User: The target is a bacterial DNA ligase, possibly just one domain of it: MEAYGVNMESKEQPLGSRFEGMTFVVTGTLPTLERKEAAALIEQQGGKVSGSVSKKTSMVLAGENAGSKLTKARELGIQVISEKELLDMLI

The starting nanobody, numbered sequentially along the chain: QVQLVESGGGLVQPGRSLRLSCAASGYDFSILVMAWYRQAPGKQRELVASISSSGGTYYADSVKGRFTISRDNGKNTVYLQMNSLKPEDTAVYYCNVLGYPYWGQGTQVTVSS

Backbone model:
Amino acid sequence: MEAYGVNMESKEQPLGSRFEGMTFVVTGTLPTLERKEAAALIEQQGGKVSGSVSKKTSMVLAGENAGSKLTKARELGIQVISEKELLDMLI
Amino acid sequence: QVQLVESGGGLVQPGRSLRLSCAASGYDFSILVMAWYRQAPGKQRELVASISSSGGTYYADSVKGRFTISRDNGKNTVYLQMNSLKPEDTAVYYCNVLGYPYWGQGTQVTVSS
Repeated sequence: MEAYGVNMESKEQPLGSRFEGMTFVVTGTLPTLERKEAAALIEQQGGKVSGSVSKKTSMVLAGENAGSKLTKARELGIQVISEKELLDMLI
Repeated sequence: QVQLVESGGGLVQPGRSLRLSCAASGYDFSILVMAWYRQAPGKQRELVASISSSGGTYYADSVKGRFTISRDNGKNTVYLQMNSLKPEDTAVYYCNVLGYPYWGQGTQVTVSS
């Protein structure tokens, strides 16, 4: 019987799983979200946010003036999305 | 677990206003992106507006300039002020945390002569 098995995993449980197994890099200035807020959205869906672009990166969320991380994403063939595309994925 | 209760819907004539409220509990809402959605009969649910924890807002093109989302973190409440209502705004309106897969009952808004 599992009556005693309440799991007290207390910290920031994901609210969904839409990004499970995915790693994002967030770069540039987003139109409505601060970068930390975009990171929180990704993490709330089970995703991970990394500070650098690598072959393990699933997507780069790029705003204005995204700089070298966007360039590296293009070099590695990593999908780049906008804030609007991120929001649309969360409907 | 997040709980969300929508209210403020009703039947109104075109051109009039309504203000929807969403009471939220079960999580620290000061850090969440909150959103209003709507679903008209026979249509898919669509994002209407969102508001980030820092107050940044997004609006669907169909409601820009007419609807305003706001939040009061002290009361764990999110609002949607809907002005210049049109028959096309008729729908069940839901609030939610952006991306959260469980939904409340919503509140019906009907805009009709």

Advisor: All structures and effects on binding described here are computed predictions, not measurements.

User: The first variant combines S52K in CDR2 and G99H in CDR3. S52 hydrogen bonds to target E37, and the backbone of G99 to target Q45 and L90. What happens?

Advisor: The pair is predicted to be damaging. The nanobody no longer docks convincingly. Both mutations put bulk where a small residue bonded to the target, so crowding is plausible, but either could be responsible.

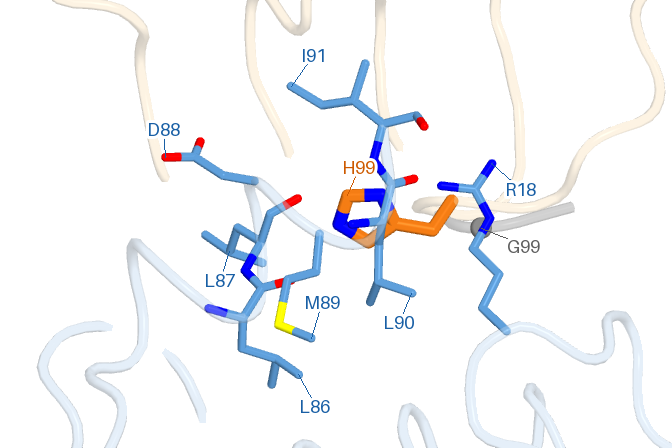
G99H near target L90 and I91, with the variant overlaid on the earlier pose, the old side chain gray, the new one orange and target residues blue. In every panel, a dashed line is a polar contact in that particular model; a bond that most other predictions lack is treated as absent in the text.

User: What about I31E in CDR1, where isoleucine only grazes target Q44?

Advisor: It is predicted to be tolerated, with no gain, so the starting design remains the running best. E31 finds no lasting partner, and binder Y27 loses contact with target L15. The isoleucine apparently contributes little.

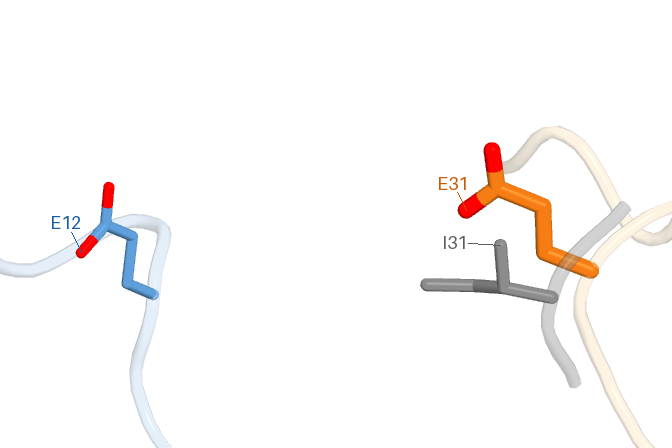
I31E beside target E12.

User: P101 in CDR3 brushes target L15 and G16. How does P101I fare?

Advisor: This mutation is predicted to be harmless, but is not kept. Isoleucine touches the same residues just as lightly, suggesting that this peripheral position does not depend on proline's rigidity.

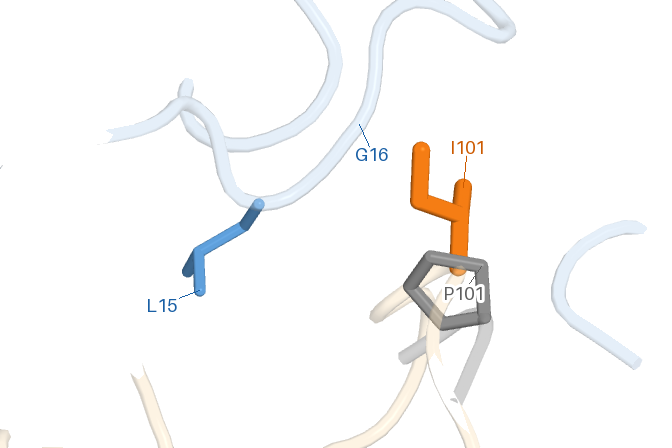
P101I with target L15 and G16.

User: And G99D alone, at the glycine whose backbone bonds to target Q45 and L90?

Advisor: It underperforms in silico, and no reliable binding pose emerges. Glycine probably lets the loop approach closely enough for those bonds, whereas aspartate adds bulk and charge and restricts the backbone.

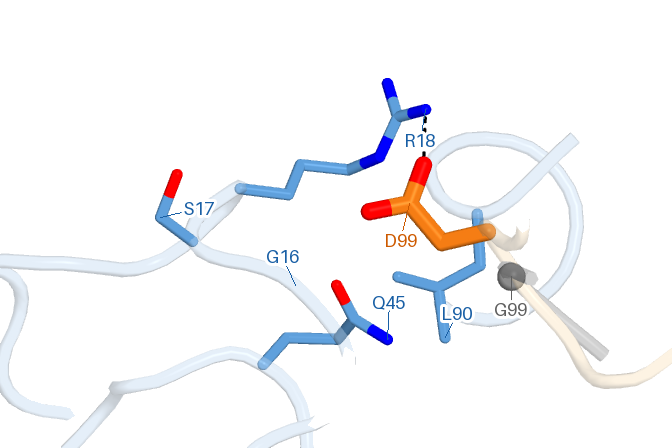
G99D among target R18, Q45 and L90.

User: G56 in CDR2 makes glancing contact with target T32. What does G56L do?

Advisor: Expect it to hurt. The nanobody's placement becomes uncertain. So faint a contact hardly explains this, though the loop may need glycine's flexibility or lack room for leucine.

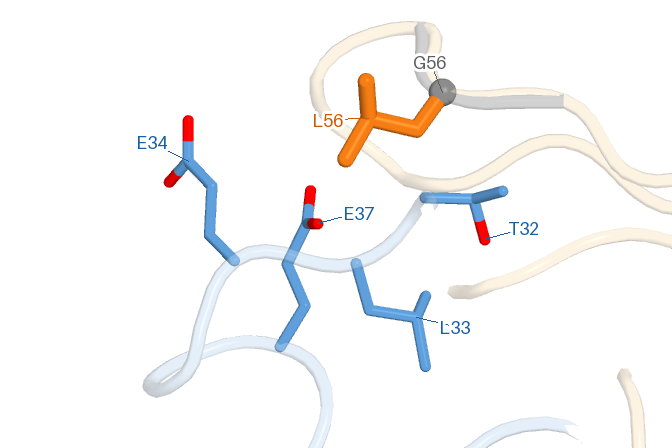
G56L near target T32, L33 and E34, with the variant overlaid on the earlier pose.

User: Suppose I31L and G99L come together, replacing the isoleucine that skims target Q44 and the glycine bonded to target Q45 and L90?

Advisor: The combination is predicted to be harmful, leaving no well-defined complex. G99L is the likelier cause, since position 31 accepted glutamate and position 99 did not accept aspartate, but this variant does not separate the mutations.

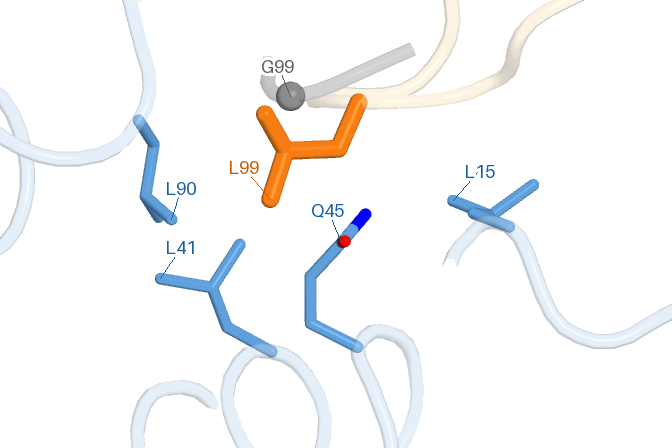
G99L with target L41, Q45 and L90.

User: How about L32R with L98D? L32 in CDR1 lightly touches target L15 and Q44, while L98 in CDR3 rests against target L41 and L90.

Advisor: This variant underperforms the running best in silico and has no dependable pose. Burying aspartate between leucines should be costly, because it gives up water without gaining a polar partner. The long, charged arginine may also contribute.

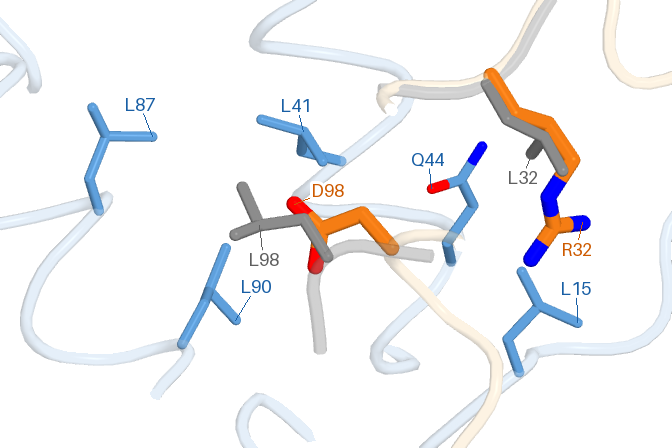
L98D and L32R near target L15, L41, Q44 and L90, with the variant overlaid on the earlier pose.

User: S54 in CDR2 hydrogen bonds to target E37 through both backbone and side chain. What comes of S54A?

Advisor: The prediction is that it is damaging. The complex loses its clear arrangement. Alanine differs from serine only by the hydroxyl, so that group's bond to the glutamate probably matters.

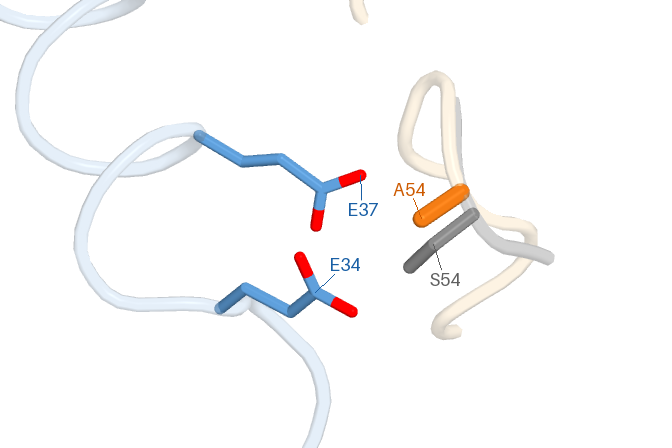
S54A facing target E34 and E37.

User: Y100 in CDR3 lies against target L15. What is the outcome of Y100W?

Advisor: Tryptophan is expected to hurt. No trustworthy pose is found. Its larger ring may not fit, though the original contact alone does not establish why.

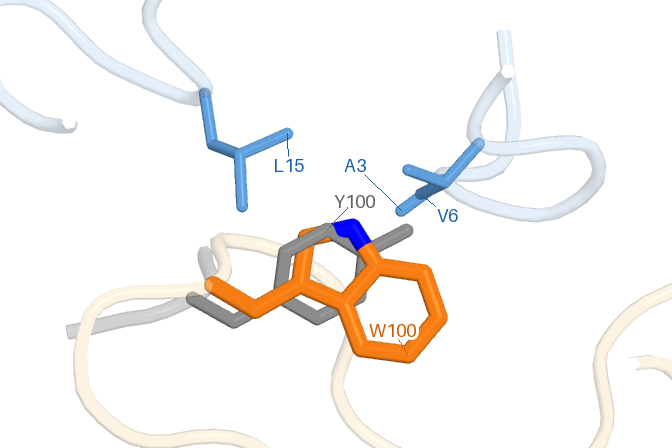
Y100W with target A3, V6 and L15.

User: What if S52N accompanies G99L, changing the serine bonded to target E37 and the glycine bonded to target Q45 and L90?

Advisor: Together they are predicted to be harmful. Docking is again unresolved. Every variant so far that replaces G99 shares this result, which points toward the glycine and leaves the effect of S52N unknown.

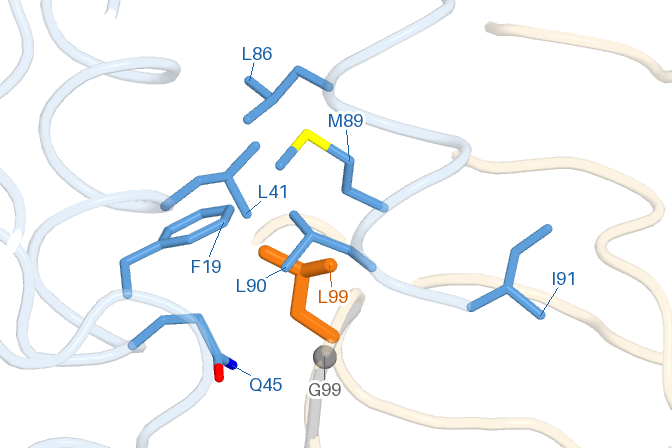
G99L near target L41, Q45 and L90, with the variant overlaid on the earlier pose.

User: How does S54R behave in place of the serine that hydrogen bonds to target E37?

Advisor: It underperforms in silico, without a settled binding mode. Arginine could pair with glutamate in principle, but taken with S54A, this suggests that the site needs a short hydrogen bond donor in just the right place.

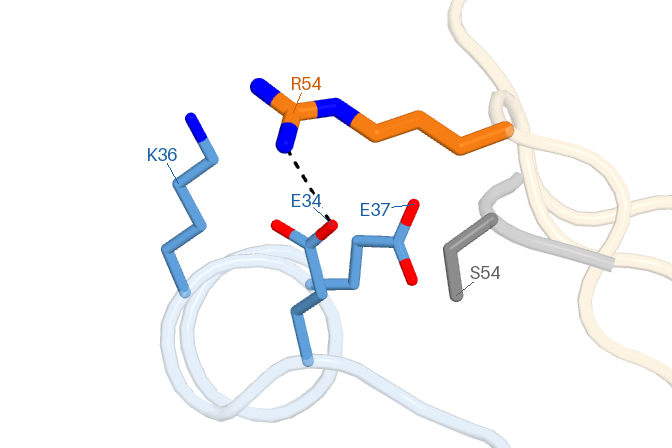
S54R with target E34, K36 and E37.

User: Now take L32N with S53Q. L32 grazes target L15 and Q44, and S53 in CDR2 bonds to target E37 through backbone and side chain.

Advisor: This pair is predicted to be advantageous and becomes the running best. N32 hydrogen bonds to target Q44, as amides readily do with each other. Q53 keeps the backbone bond to E37, while its side chain now leans on that glutamate instead of bonding to it. Either change could supply the gain.

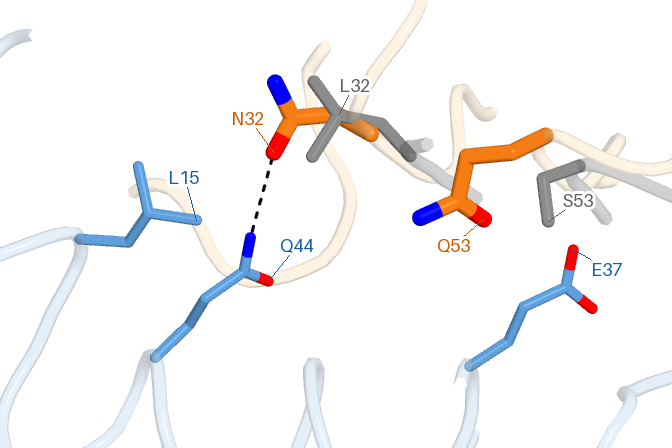
L32N and S53Q with target L15, E37 and Q44.

User: G55 in CDR2 has no persistent contact with the target. What does G55L do on this background?

Advisor: It outperforms the running best in silico and is carried forward. L55 makes no persistent contact either, so the contacts do not explain the gain. An effect on loop shape is one possibility.

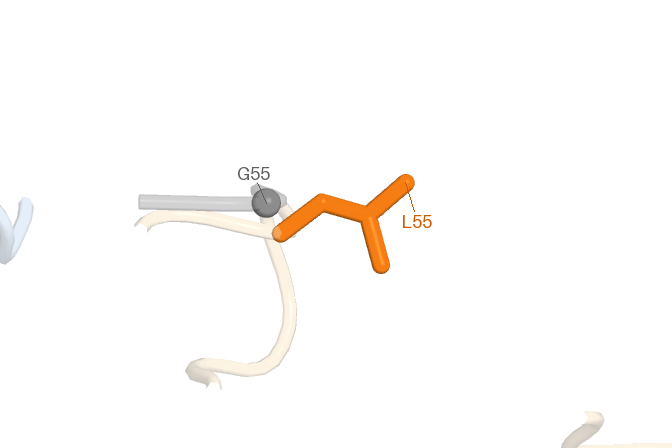
G55L, with no target residue close enough to be drawn.

User: And L98V, at the leucine that sits against target L41 and L90?

Advisor: The mutation is expected to help greatly, and it joins the running best. V98 still nestles against both leucines. In the framework, binder R45 gains contact with target I91 as binder L47 loses it. The shorter, branched side chain may let the nanobody seat more snugly while keeping the patch nonpolar, which aspartate would not.

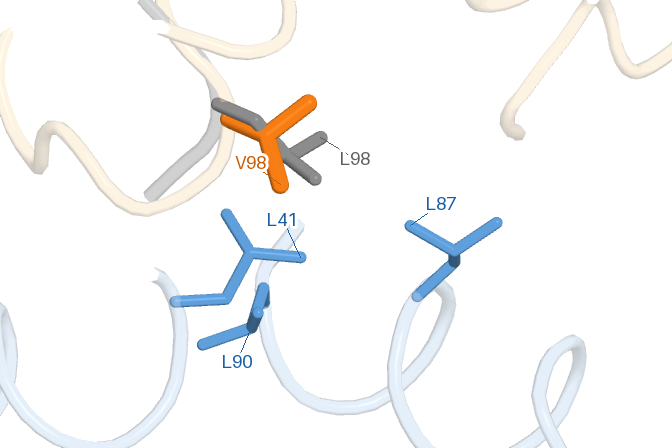
L98V among target L41, L87 and L90.

User: V97 in CDR3 just reaches target L15. How does V97Y compare?

Advisor: It is predicted to be harmless but no better, so valine stays. Tyrosine also only brushes L15, and binder Q53 stops leaning on target E37. The ring seems to find little extra surface to cover.

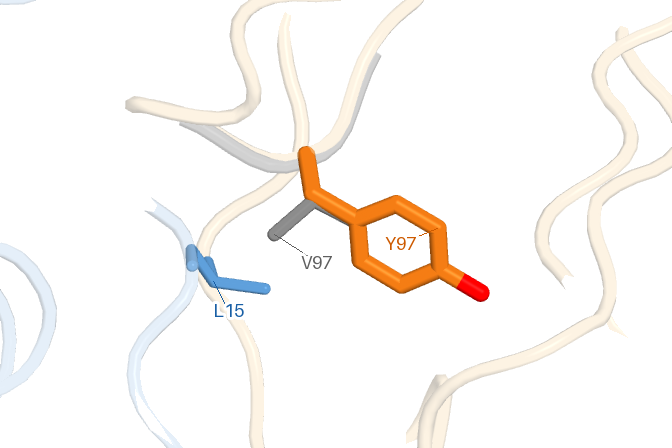
V97Y beside target L15.

User: What about V33S with G56R? V33 in CDR1 now presses against target L33 and L41, and G56 skims target T32.

Advisor: This pair is predicted to be severely damaging. No credible pose remains. Serine would weaken a hydrophobic contact, and arginine adds bulk where leucine already fared poorly, but their shares cannot be separated.

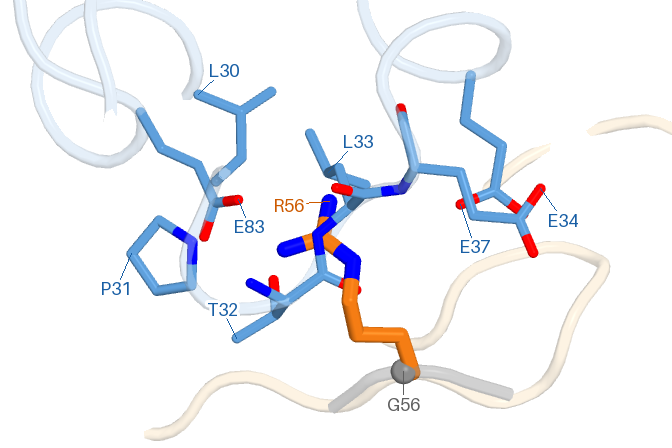
G56R near target T32, E34 and E37, with the variant overlaid on the earlier pose.

User: S30 in CDR1 makes no stable contact with the target. What happens with S30E?

Advisor: It is predicted to be tolerated, with little net change, and is not kept. The backbone of E30 hydrogen bonds to target Q44, but binder N32 loses its bond to that residue and binder Q53 no longer leans on target E37. The gain and losses may roughly cancel.

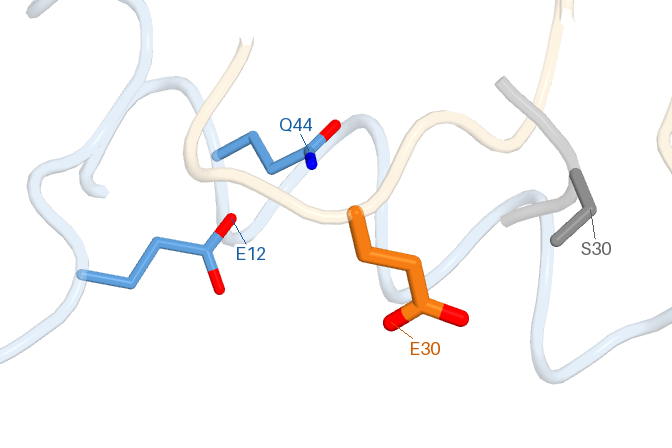
S30E near target E12 and Q44, with the old binder overlaid on the new pose.

User: Which design comes out best overall?

Advisor: The one carrying L32N, S53Q, G55L and L98V, which far outperforms the start in silico and has a confidently predicted interface: QVQLVESGGGLVQPGRSLRLSCAASGYDFSINVMAWYRQAPGKQRELVASISQSLGTYYADSVKGRFTISRDNGKNTVYLQMNSLKPEDTAVYYCNVVGYPYWGQGTQVTVSS

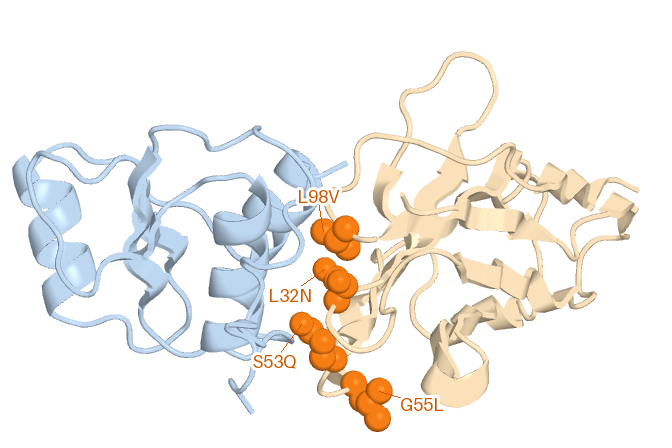
The final complex, with the target pale blue, the binder pale orange and side chains that differ from the start as orange spheres.

User: What does this target want from a binder?

Advisor: The predictions favor compact nonpolar residues on the target's leucine patch. Binder V98 covers target L41 and L90, and binder V33 covers target L33 and L41. Valine in place of leucine at 98 gives the largest predicted gain, while polar replacements at 33 and 98, tried only alongside other mutations, fare poorly. Around this core, binder Y27 meets target L15, binder Y37 and R45 meet target I91, and binder L47 and Y58 meet target L87.

They also favor precise hydrogen bonds. Target E37 is held by binder S52, S54 and the backbone of Q53, and serine at 54 is preferred to both alanine and arginine. Binder N32 offers an amide to target Q44, although its benefit is not separated from that of Q53. Binder position 99 is best left as glycine, with its backbone bonded to target Q45 and L90.

Binder positions 30, 31, 97 and 101 accept the mutations tried without predicted gain, and leucine is favored at 55 for unclear reasons. The predictions argue against replacing the binder's S54 or G99, adding bulk at G56, enlarging Y100 to tryptophan, or putting charge against the leucine patch.